# Antibody Fv variants against a DUF1905 domain-containing protein

Target, a DUF1905 domain-containing protein from Actinomycetes: MSEHITFQATPTTTDRGHIRLPLPVDPRTIWGRKKRHHVTGRIADIPFTGSIGFQGGTAFLVLSKDFRTRAGIEPGQPVTADLTEDTA

Starting Fv, with each chain numbered sequentially: VH: EVQLVQSGAEVKKPGSSVKVSCKASGYTSTGLGIHWVRQAPGQGLEWIGYIYPEFGISKYAQKFQGRVTLTSDKSTSTAYMELSSLRSEDTAVYYCARGTGTVPGFAVWGQGTTVTVSS VL: DIQMTQSPSSLSASVGDRVTITCRASEHISKYLSWYQQKPGKVPKLLIYNADKLAEGVPSRFSGSGSGTDFTLTISSLQPEDVATYYCQHDYQRPRTFGQGTRLEIK

The predicted pose of the binder on its target:
């Protein structure tokens, strides 16, 4: 039912060493403005769930070390994402 | 609705290469990868790798690293698998497959391409 | 790589029987497990995804269960058209390995 967003983006390292996947569009323009935006789907073709964070007008997802190891993700390497709102 | 149509059977000699095509038709999601799977005669299914045609990103099972190349042509919605340095144990039916938007797993399969490697 | 081990490797059962096939992963894969049916001479068909979700058009006599490392495919009442080889596959990480298959025949 909810629309999927599909994109390619490159995970970046924050000043504190966290790894984030920037979203190329504001998800609120797709799914409406909500208190929290939980997502489910695939990143690098590996199952992912998480919540969208916002900083400086930019939407992002945090990629945990466990997920990055499972998905074979390194900062600086582009990945694909196919995500939808997780309304459950 | 979505179909994957593969190129025809190939007979190859050891040491040569084969390139199999997989054309997507019907409604397609640009965010889904095309996976390649093979099945040797009388044997089970073996995952080879995937490519995201929209973005040209591919990954391979380590067993095939160095011998397989996955490519795509976005203008024709076609993915390609090239396997080099063929050996008799590469004789198999090669399938392309993909999921659908909300359904993980391979919901759509090509008809298969038989590759026979014989001297 | 995560190995997927199916049991039994083959079985023979009568129409109407309840059939159970198991799949064990060598590592935790959560619920990221699919089941496929491959009838003789045909391409594989997705039956179950995410361990227990029925794919579109699949008869309700098929069901899946499990999480972690142990998974089960069940056919509640075997039909003649269910003669096939059944495969599990994880998609928890790469490579997305398949089980070796379970061949199901009718007595």
């Amino acid at each position: 039912m909810s629309e999927h967003i599909t994109f390619q983006a490159t995970p970046t390292t924050t000043d504190r060493g966290h790894i984030r996947l920037p979203l190329p569009v504001d998800p609120r323009t797709i799914w409406g403005r909500k208190k929290r935006h939980h997502v489910t789907g695939r990143i690098a073709d590996i199952p992912f769930t998480g919540s969208i964070g916002f900083q400086g007008g930019t939407a992002f997802l945090v990629l945990s070390k466990d997920f990055r190891t499972r998905a074979g993700i390194e900062p600086g390497q582009p990945v694909t994402a196919d995500l939808t709102e997780d309304t459950a | 609705e979505v179909q994957l149509v593969q190129s025809g059977a190939e007979v190859k000699k050891p040491g040569s290469s084969v390139k199999v095509s997989c054309k997507a038709s019907g409604y397609t999601s640009t965010g889904l990868g095309i996976h390649w799977v093979r099945q040797a005669p009388g044997q089970g299914l073996e995952w080879i790798g995937y490519i995201y045609p929209e973005f040209g990103i591919s990954k391979y099972a380590q067993k095939f690293q160095g011998r397989v190349t996955l490519t795509s042509d976005k203008s024709t919605s076609t993915a390609y698998m090239e396997l080099s340095s063929l050996r008799s144990e590469d004789t198999a039916v090669y399938y392309c497959a993909r999921g659908t938007g909300t359904v993980p797993g391979f919901a759509v399969w090509g008809q298969g391409t038989t590759v026979t490697v014989s001297s | 790589d995560i190995q997927m081990t199916q049991s039994p490797s083959s079985l023979s059962a009568s129409v109407g029987d309840r059939v159970t096939i198991t799949c064990r992963a060598s590592e935790h894969i959560s619920k990221y497990l699919s089941w496929y049916q491959q009838k003789p001479g045909k391409v594989p068909k997705l039956l179950i995804y995410n361990a227990d979700k029925l794919a579109e058009g699949v008869p309700s006599r098929f069901s899946g269960s499990g999480s972690g490392t142990d998974f089960t495919l069940t056919i509640s009442s075997l039909q003649p058209e269910d003669v096939a080889t059944y495969y599990c596959q994880h998609d928890y990480q790469r490579p997305r390995t398949f089980g070796q298959g379970t061949r199901l025949e009718i007595k």

All structures and binding effects described here are computed predictions, not measurements.

## 1. Heavy 31 and light 92

The first candidate changes heavy G to L at position 31 and light Y to K at position 92. G31 grazes target T6 and D82, while Y92 packs against target R70 and hydrogen-bonds to it through the backbone. The candidate is likely a much poorer binder than the starting design, which remains the incumbent. No reliable pose emerges. Lysine may repel R70, but the leucine could also be responsible.

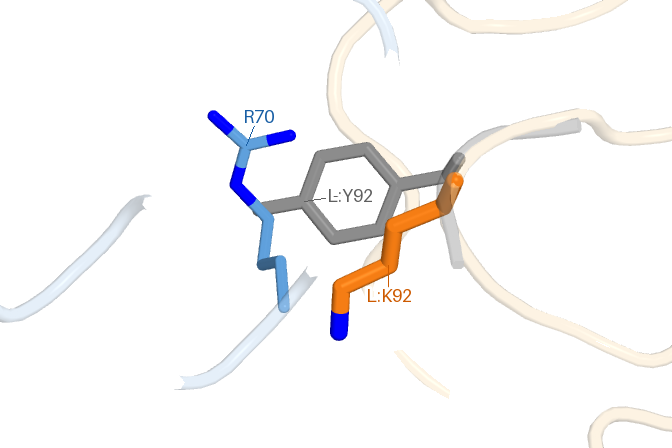
Light Y to K at position 92 beside target R70, with the old side chain gray, the new one orange and the target blue. Here and below, any dashes link polar atoms that lie close in one sampled model; a bond that most other predictions lack is treated as absent in the text.

## 2. Heavy 55 and light 94

Heavy F to N at position 55 accompanies light R to L at position 94. F55 lies against target T6, F7, Q8 and T80; R94 contacts target I46 and hydrogen-bonds to the A44 and A71 backbones. The pair strengthens predicted binding, and this candidate becomes the incumbent. N55 hydrogen-bonds to Q8, and L94 rests on I46 and A71, bonding backbone to backbone with target R70. Heavy K59 gains a hydrogen bond to the target G72 backbone. Each replacement plausibly matches its surroundings better, one polar and the other nonpolar.

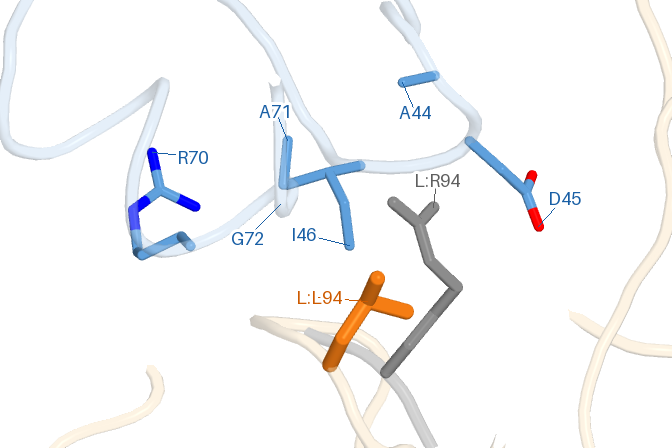
Light R to L at position 94, with target A44, I46, R70 and A71.

## 3. Heavy 104 and light 29

The replacements are heavy P to W at position 104 and light I to V at position 29. P104 touches target R42; I29 has no stable target contact. With both made, the binder is expected to grip more tightly, and both are carried forward. W104 spans target R42, D45, I46 and P47, although light D91 loses its salt bridge to R42. V29 stays clear of the target, so broader packing at 104 is a plausible, unisolated explanation.

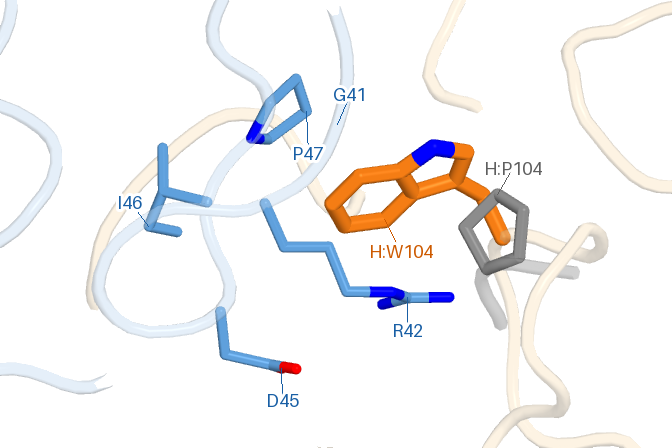
Heavy P to W at position 104, with target R42, D45, I46 and P47.

## 4. Heavy 50 and 52

The heavy chain changes Y to F at positions 50 and 52. Y50 hydrogen-bonds to the target A44 backbone and Y52 to the D45 backbone; both pack on D45, and Y52 also on target T80. Modelling suggests far poorer binding, so the incumbent stands. F50 still touches D45 and F52 touches T80, but the hydrogen bonds vanish. At least one hydroxyl therefore appears important.

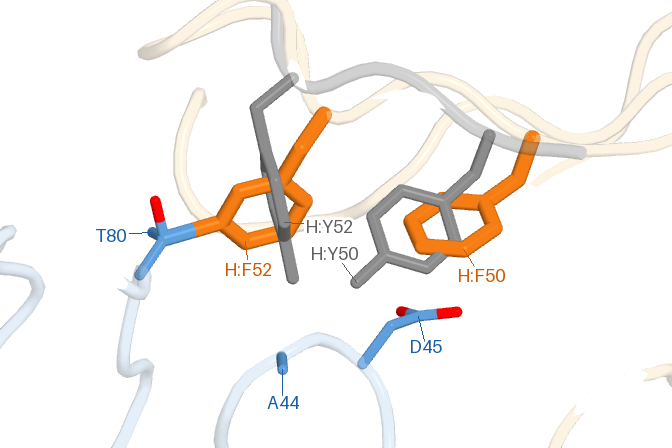
Heavy Y to F at positions 50 and 52, with target A44, D45 and T80.

## 5. Heavy 32 and light 94

This candidate combines heavy L to Y at position 32 with light L to I at position 94. L32 contacts target R42; L94 contacts target A71 and the R70 backbone. The predicted result is a loss relative to the incumbent, which is retained. Both new residues keep the same partners, leaving the loss unexplained by contacts.

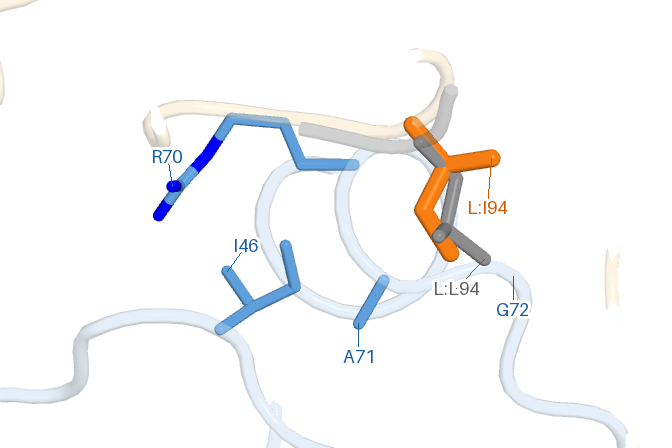
Light L to I at position 94, with target I46, R70 and A71.

## 6. Heavy 104 and light 91

Heavy W to Y at position 104 is paired with light D to S at position 91. W104 covers target R42, D45, I46 and P47, while D91 only brushes I46 and P47. These changes scarcely alter computed binding and are not adopted. Y104 keeps R42 and P47 and hydrogen-bonds to the target G41 backbone, perhaps offsetting lost packing. S91 remains peripheral.

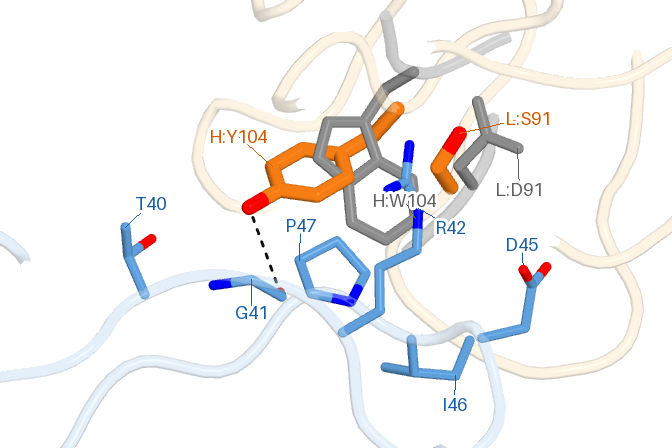
Heavy W to Y at position 104 and light D to S at position 91, near target G41, R42 and P47.

## 7. Heavy 33 and 101

The heavy chain takes G to A at position 33 and G to F at position 101. These glycines barely reach target D45 and R42, respectively. The candidate is likely a better binder and becomes the incumbent. A33 still only grazes D45, whereas F101 packs against target H4 and D82. The added surface may help, as may reduced loop flexibility at either site.

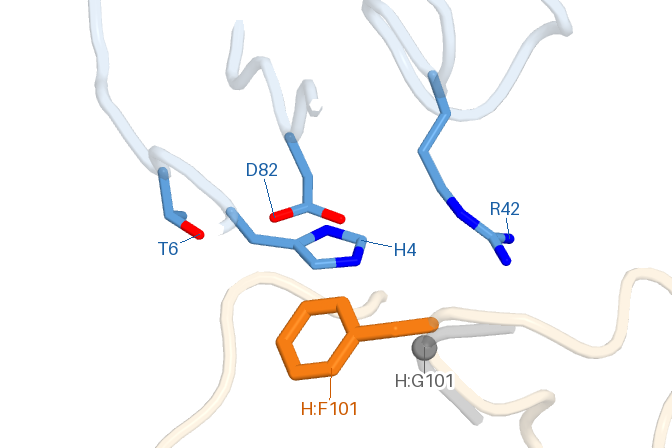
Heavy G to F at position 101, with target H4, T6, R42 and D82.

## 8. Heavy 32 and 104

The heavy replacements are L to F at position 32 and W to M at position 104. Both original residues touch target R42, and W104 also meets G41, D45, I46 and P47. Together they leave predicted binding about as it is, and the incumbent stays. F32 and M104 each pack only on R42, suggesting that tryptophan's full footprint is dispensable.

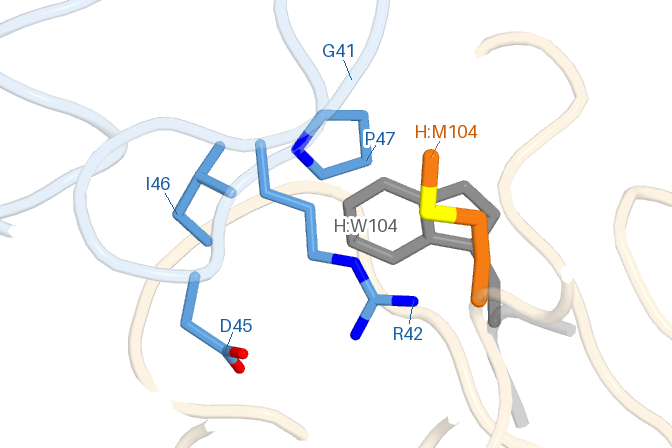
Heavy W to M at position 104, with target G41, R42, D45, I46 and P47.

## 9. Heavy 50 and light 96

Heavy Y to W at position 50 comes with light R to E at position 96. Y50 bonds to the target A44 backbone and packs on D45; R96 forms a salt bridge and a hydrogen bond with D45. The binder is expected to grip far more loosely, and the pair is discarded. No dependable pose is found. Glutamate would repel D45, and tryptophan lacks the tyrosine hydroxyl; either could contribute.

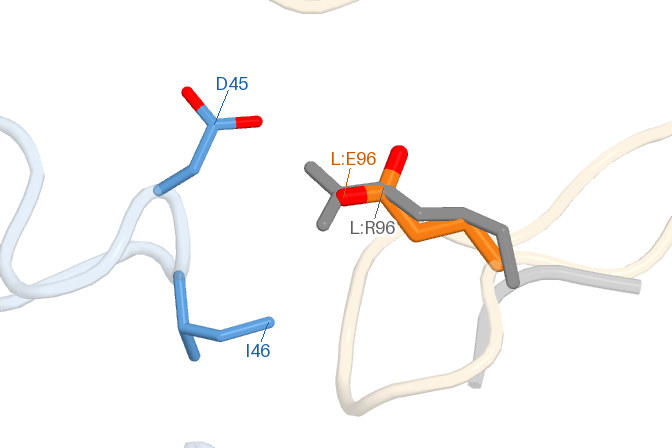
Light R to E at position 96, with target D45 and I46.

## 10. Heavy 59 and light 92

The candidate carries heavy K to R at position 59 and light Y to P at position 92. K59 hydrogen-bonds to the target G72 backbone, and Y92 engages target R70. The calculations suggest much poorer binding, leaving the incumbent in place. The complex cannot be placed confidently. Proline removes the aromatic ring and may distort the backbone facing R70, although the arginine is not tested separately.

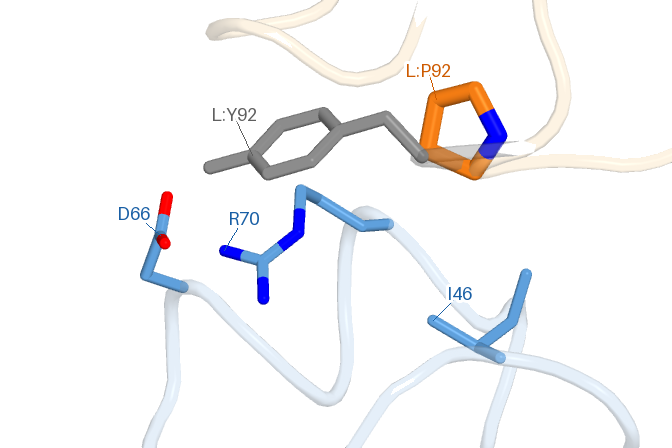
Light Y to P at position 92, with target I46, D66 and R70.

## 11. Heavy 31 and light 94

Here heavy G to R at position 31 joins light L to D at position 94. G31 skims target T6, T80 and D82; L94 sits against target A71 and the R70 backbone. The predicted result is a large loss, and neither replacement is kept. No convincing pose results. Aspartate may be unwelcome at a nonpolar contact, or position 31 may lack room for a long side chain.

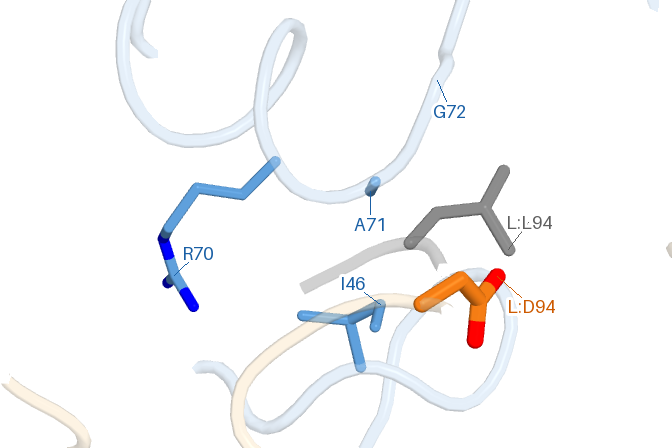
Light L to D at position 94, with target I46, R70 and A71.

## 12. Heavy 50 and 103

The heavy chain changes Y to L at position 50 and V to Y at position 103. Y50 engages target A44 and D45, while V103 makes marginal contact with target R42. The changes severely impair modelled binding, so the incumbent holds. L50 loses the A44 hydrogen bond and hardly reaches D45; Y103 stays marginal. Heavy Y52 now bonds to A44, apparently without compensating for the missing tyrosine.

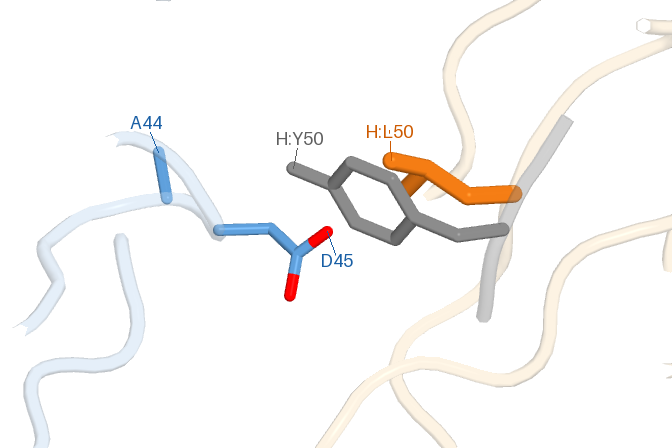
Heavy Y to L at position 50, with target A44 and D45.

## 13. Heavy 33 and light 92

Heavy A to V at position 33 is combined with light Y to V at position 92. A33 grazes target D45; Y92 packs on and hydrogen-bonds to target R70. The candidate is likely a poorer binder than the incumbent and is set aside. V92 keeps the backbone hydrogen bond but not the packing, while V33 contacts D45 and heavy Y52 stops packing there. Either lost packing on R70 or crowding near D45 could explain this.

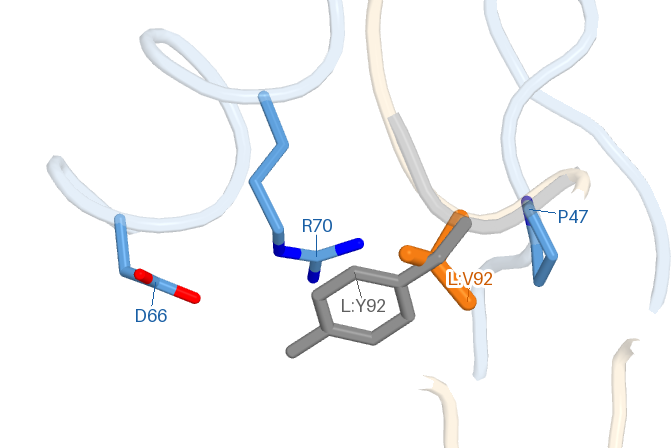
Light Y to V at position 92, with target P47, D66 and R70.

## 14. Light 32 and 96

The light chain takes Y to L at position 32 and R to D at position 96. Y32 rests on target P47, and R96 pairs with target D45. The replacements greatly weaken predicted binding and are dropped. No trustworthy pose is obtained. Charge repulsion from D45 is again a plausible cause, possibly compounded by removing the ring over P47.

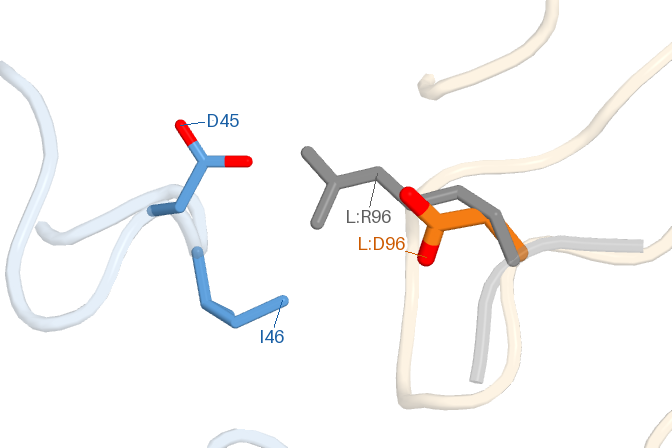
Light R to D at position 96, overlaid on the incumbent's pose, with target D45 and I46.

## 15. Heavy 52 and light 32

The replacements are heavy Y to T at position 52 and light Y to F at position 32. Y52 hydrogen-bonds to the target D45 backbone and packs on D45 and T80; Y32 contacts target P47. The binder is expected to hold far more loosely, and the incumbent remains. F32 preserves the P47 contact, but T52 keeps only T80, and heavy I57 loses target Q8 and V79. Threonine's hydroxyl probably cannot reach D45.

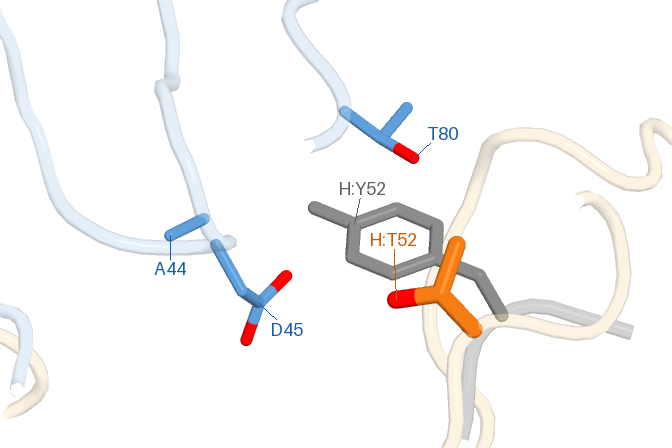
Heavy Y to T at position 52, with target A44, D45 and T80.

## 16. Heavy 101 and light 91

Heavy F to Y at position 101 accompanies light D to S at position 91. F101 packs on target H4 and D82, and D91 brushes target I46 and P47. Modelling suggests essentially unchanged binding, so the incumbent is kept. Y101 retains the packing and adds a backbone hydrogen bond to target R42; S91 is again peripheral. The extra hydroxyl seems tolerated without evident benefit.

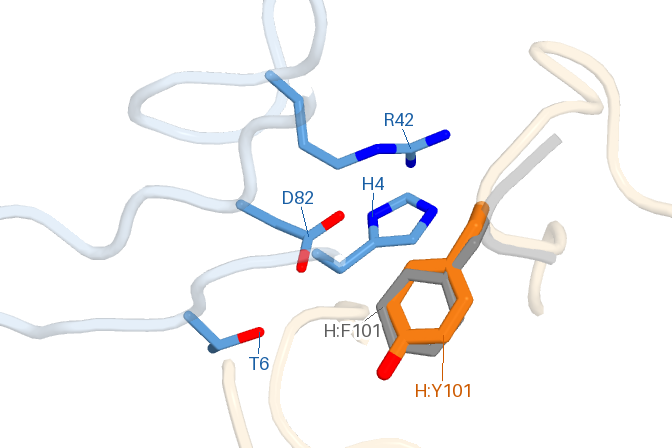
Heavy F to Y at position 101, with target H4, T6, R42 and D82.

## 17. Heavy 101 and 104

The heavy chain changes F to L at position 101 and W to M at position 104. F101 meets target H4 and D82; W104 covers target G41, R42 and D45 through P47. The predicted result is approximate parity with the incumbent, which stays. L101 keeps H4 and bonds to R42 through its backbone, while M104 keeps R42 and P47. Neither position appears to require an aromatic ring.

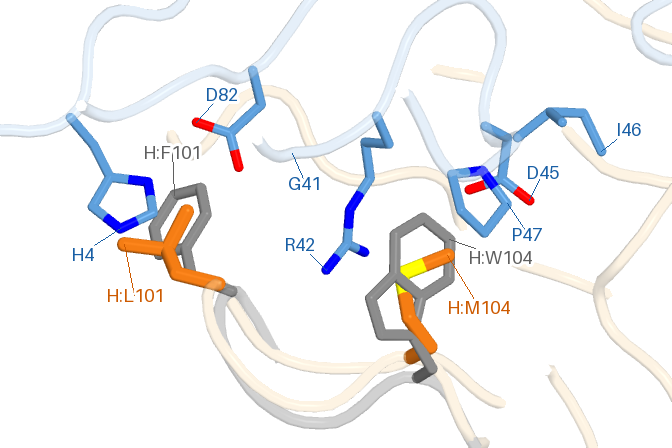
Heavy F to L at position 101 and W to M at position 104, with target H4, R42, P47 and D82.

## 18. Heavy 57 and light 96

Heavy I to T at position 57 is paired with light R to Y at position 96. I57 lies against target Q8, P78 and V79, and R96 forms its salt bridge with target D45. The changes sharply impair computed binding and are not retained. No credible pose emerges. Losing the positive charge may be enough, though reduced nonpolar packing at 57 could contribute.

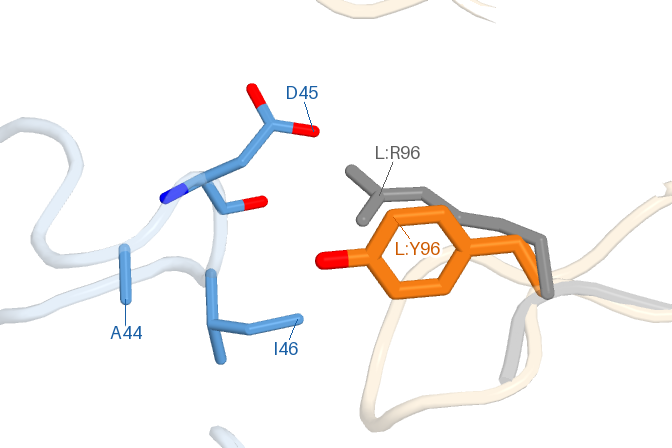
Light R to Y at position 96, overlaid on the incumbent's pose, with target A44, D45 and I46.

## The final design

Candidate 7 is the best overall, with a confidently modelled interface and far better predicted binding than the start. It carries heavy A33, N55, F101 and W104, and light V29 and L94.

Final sequence: VH: EVQLVQSGAEVKKPGSSVKVSCKASGYTSTGLAIHWVRQAPGQGLEWIGYIYPENGISKYAQKFQGRVTLTSDKSTSTAYMELSSLRSEDTAVYYCARGTFTVWGFAVWGQGTTVTVSS VL: DIQMTQSPSSLSASVGDRVTITCRASEHVSKYLSWYQQKPGKVPKLLIYNADKLAEGVPSRFSGSGSGTDFTLTISSLQPEDVATYYCQHDYQLPRTFGQGTRLEIK

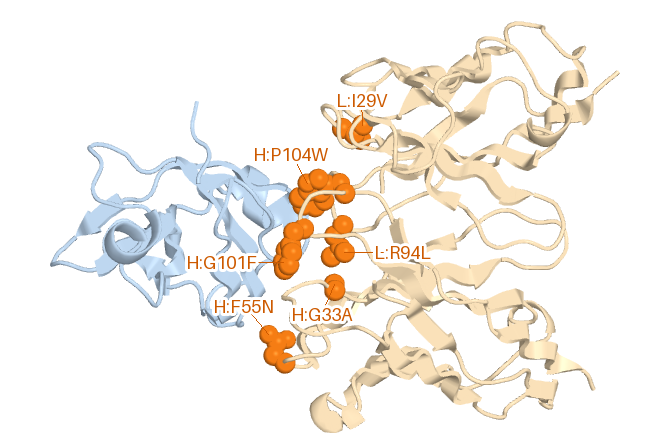
The final complex, with the target pale blue, the binder pale orange and side chains that differ from the start as orange spheres.

## What the target favors

The predictions favor a polar network around target A44 and D45: light R96 supplies the positive charge, heavy Y50 and Y52 bond to the target backbone, and heavy H35 hydrogen-bonds to D45. Every candidate replacing Y50, Y52 or R96 is predicted to bind far worse, although each carries a second replacement.

Around this center, they favor tyrosine at light 92 against target R70, leucine at light 94 against target A71, and asparagine at heavy 55 beside target Q8 and T80. Heavy 101 and 104 suit sizeable, largely nonpolar side chains, with F, Y or L tolerated at 101 and W, Y or M at 104. Light 91 accepts D or S.

The predictions disfavor acidic residues at light 94 or 96 and removal of the tyrosine hydroxyls at heavy 50 and 52. More tentatively, they argue against bulk at heavy 31 and loss of the ring at light 92.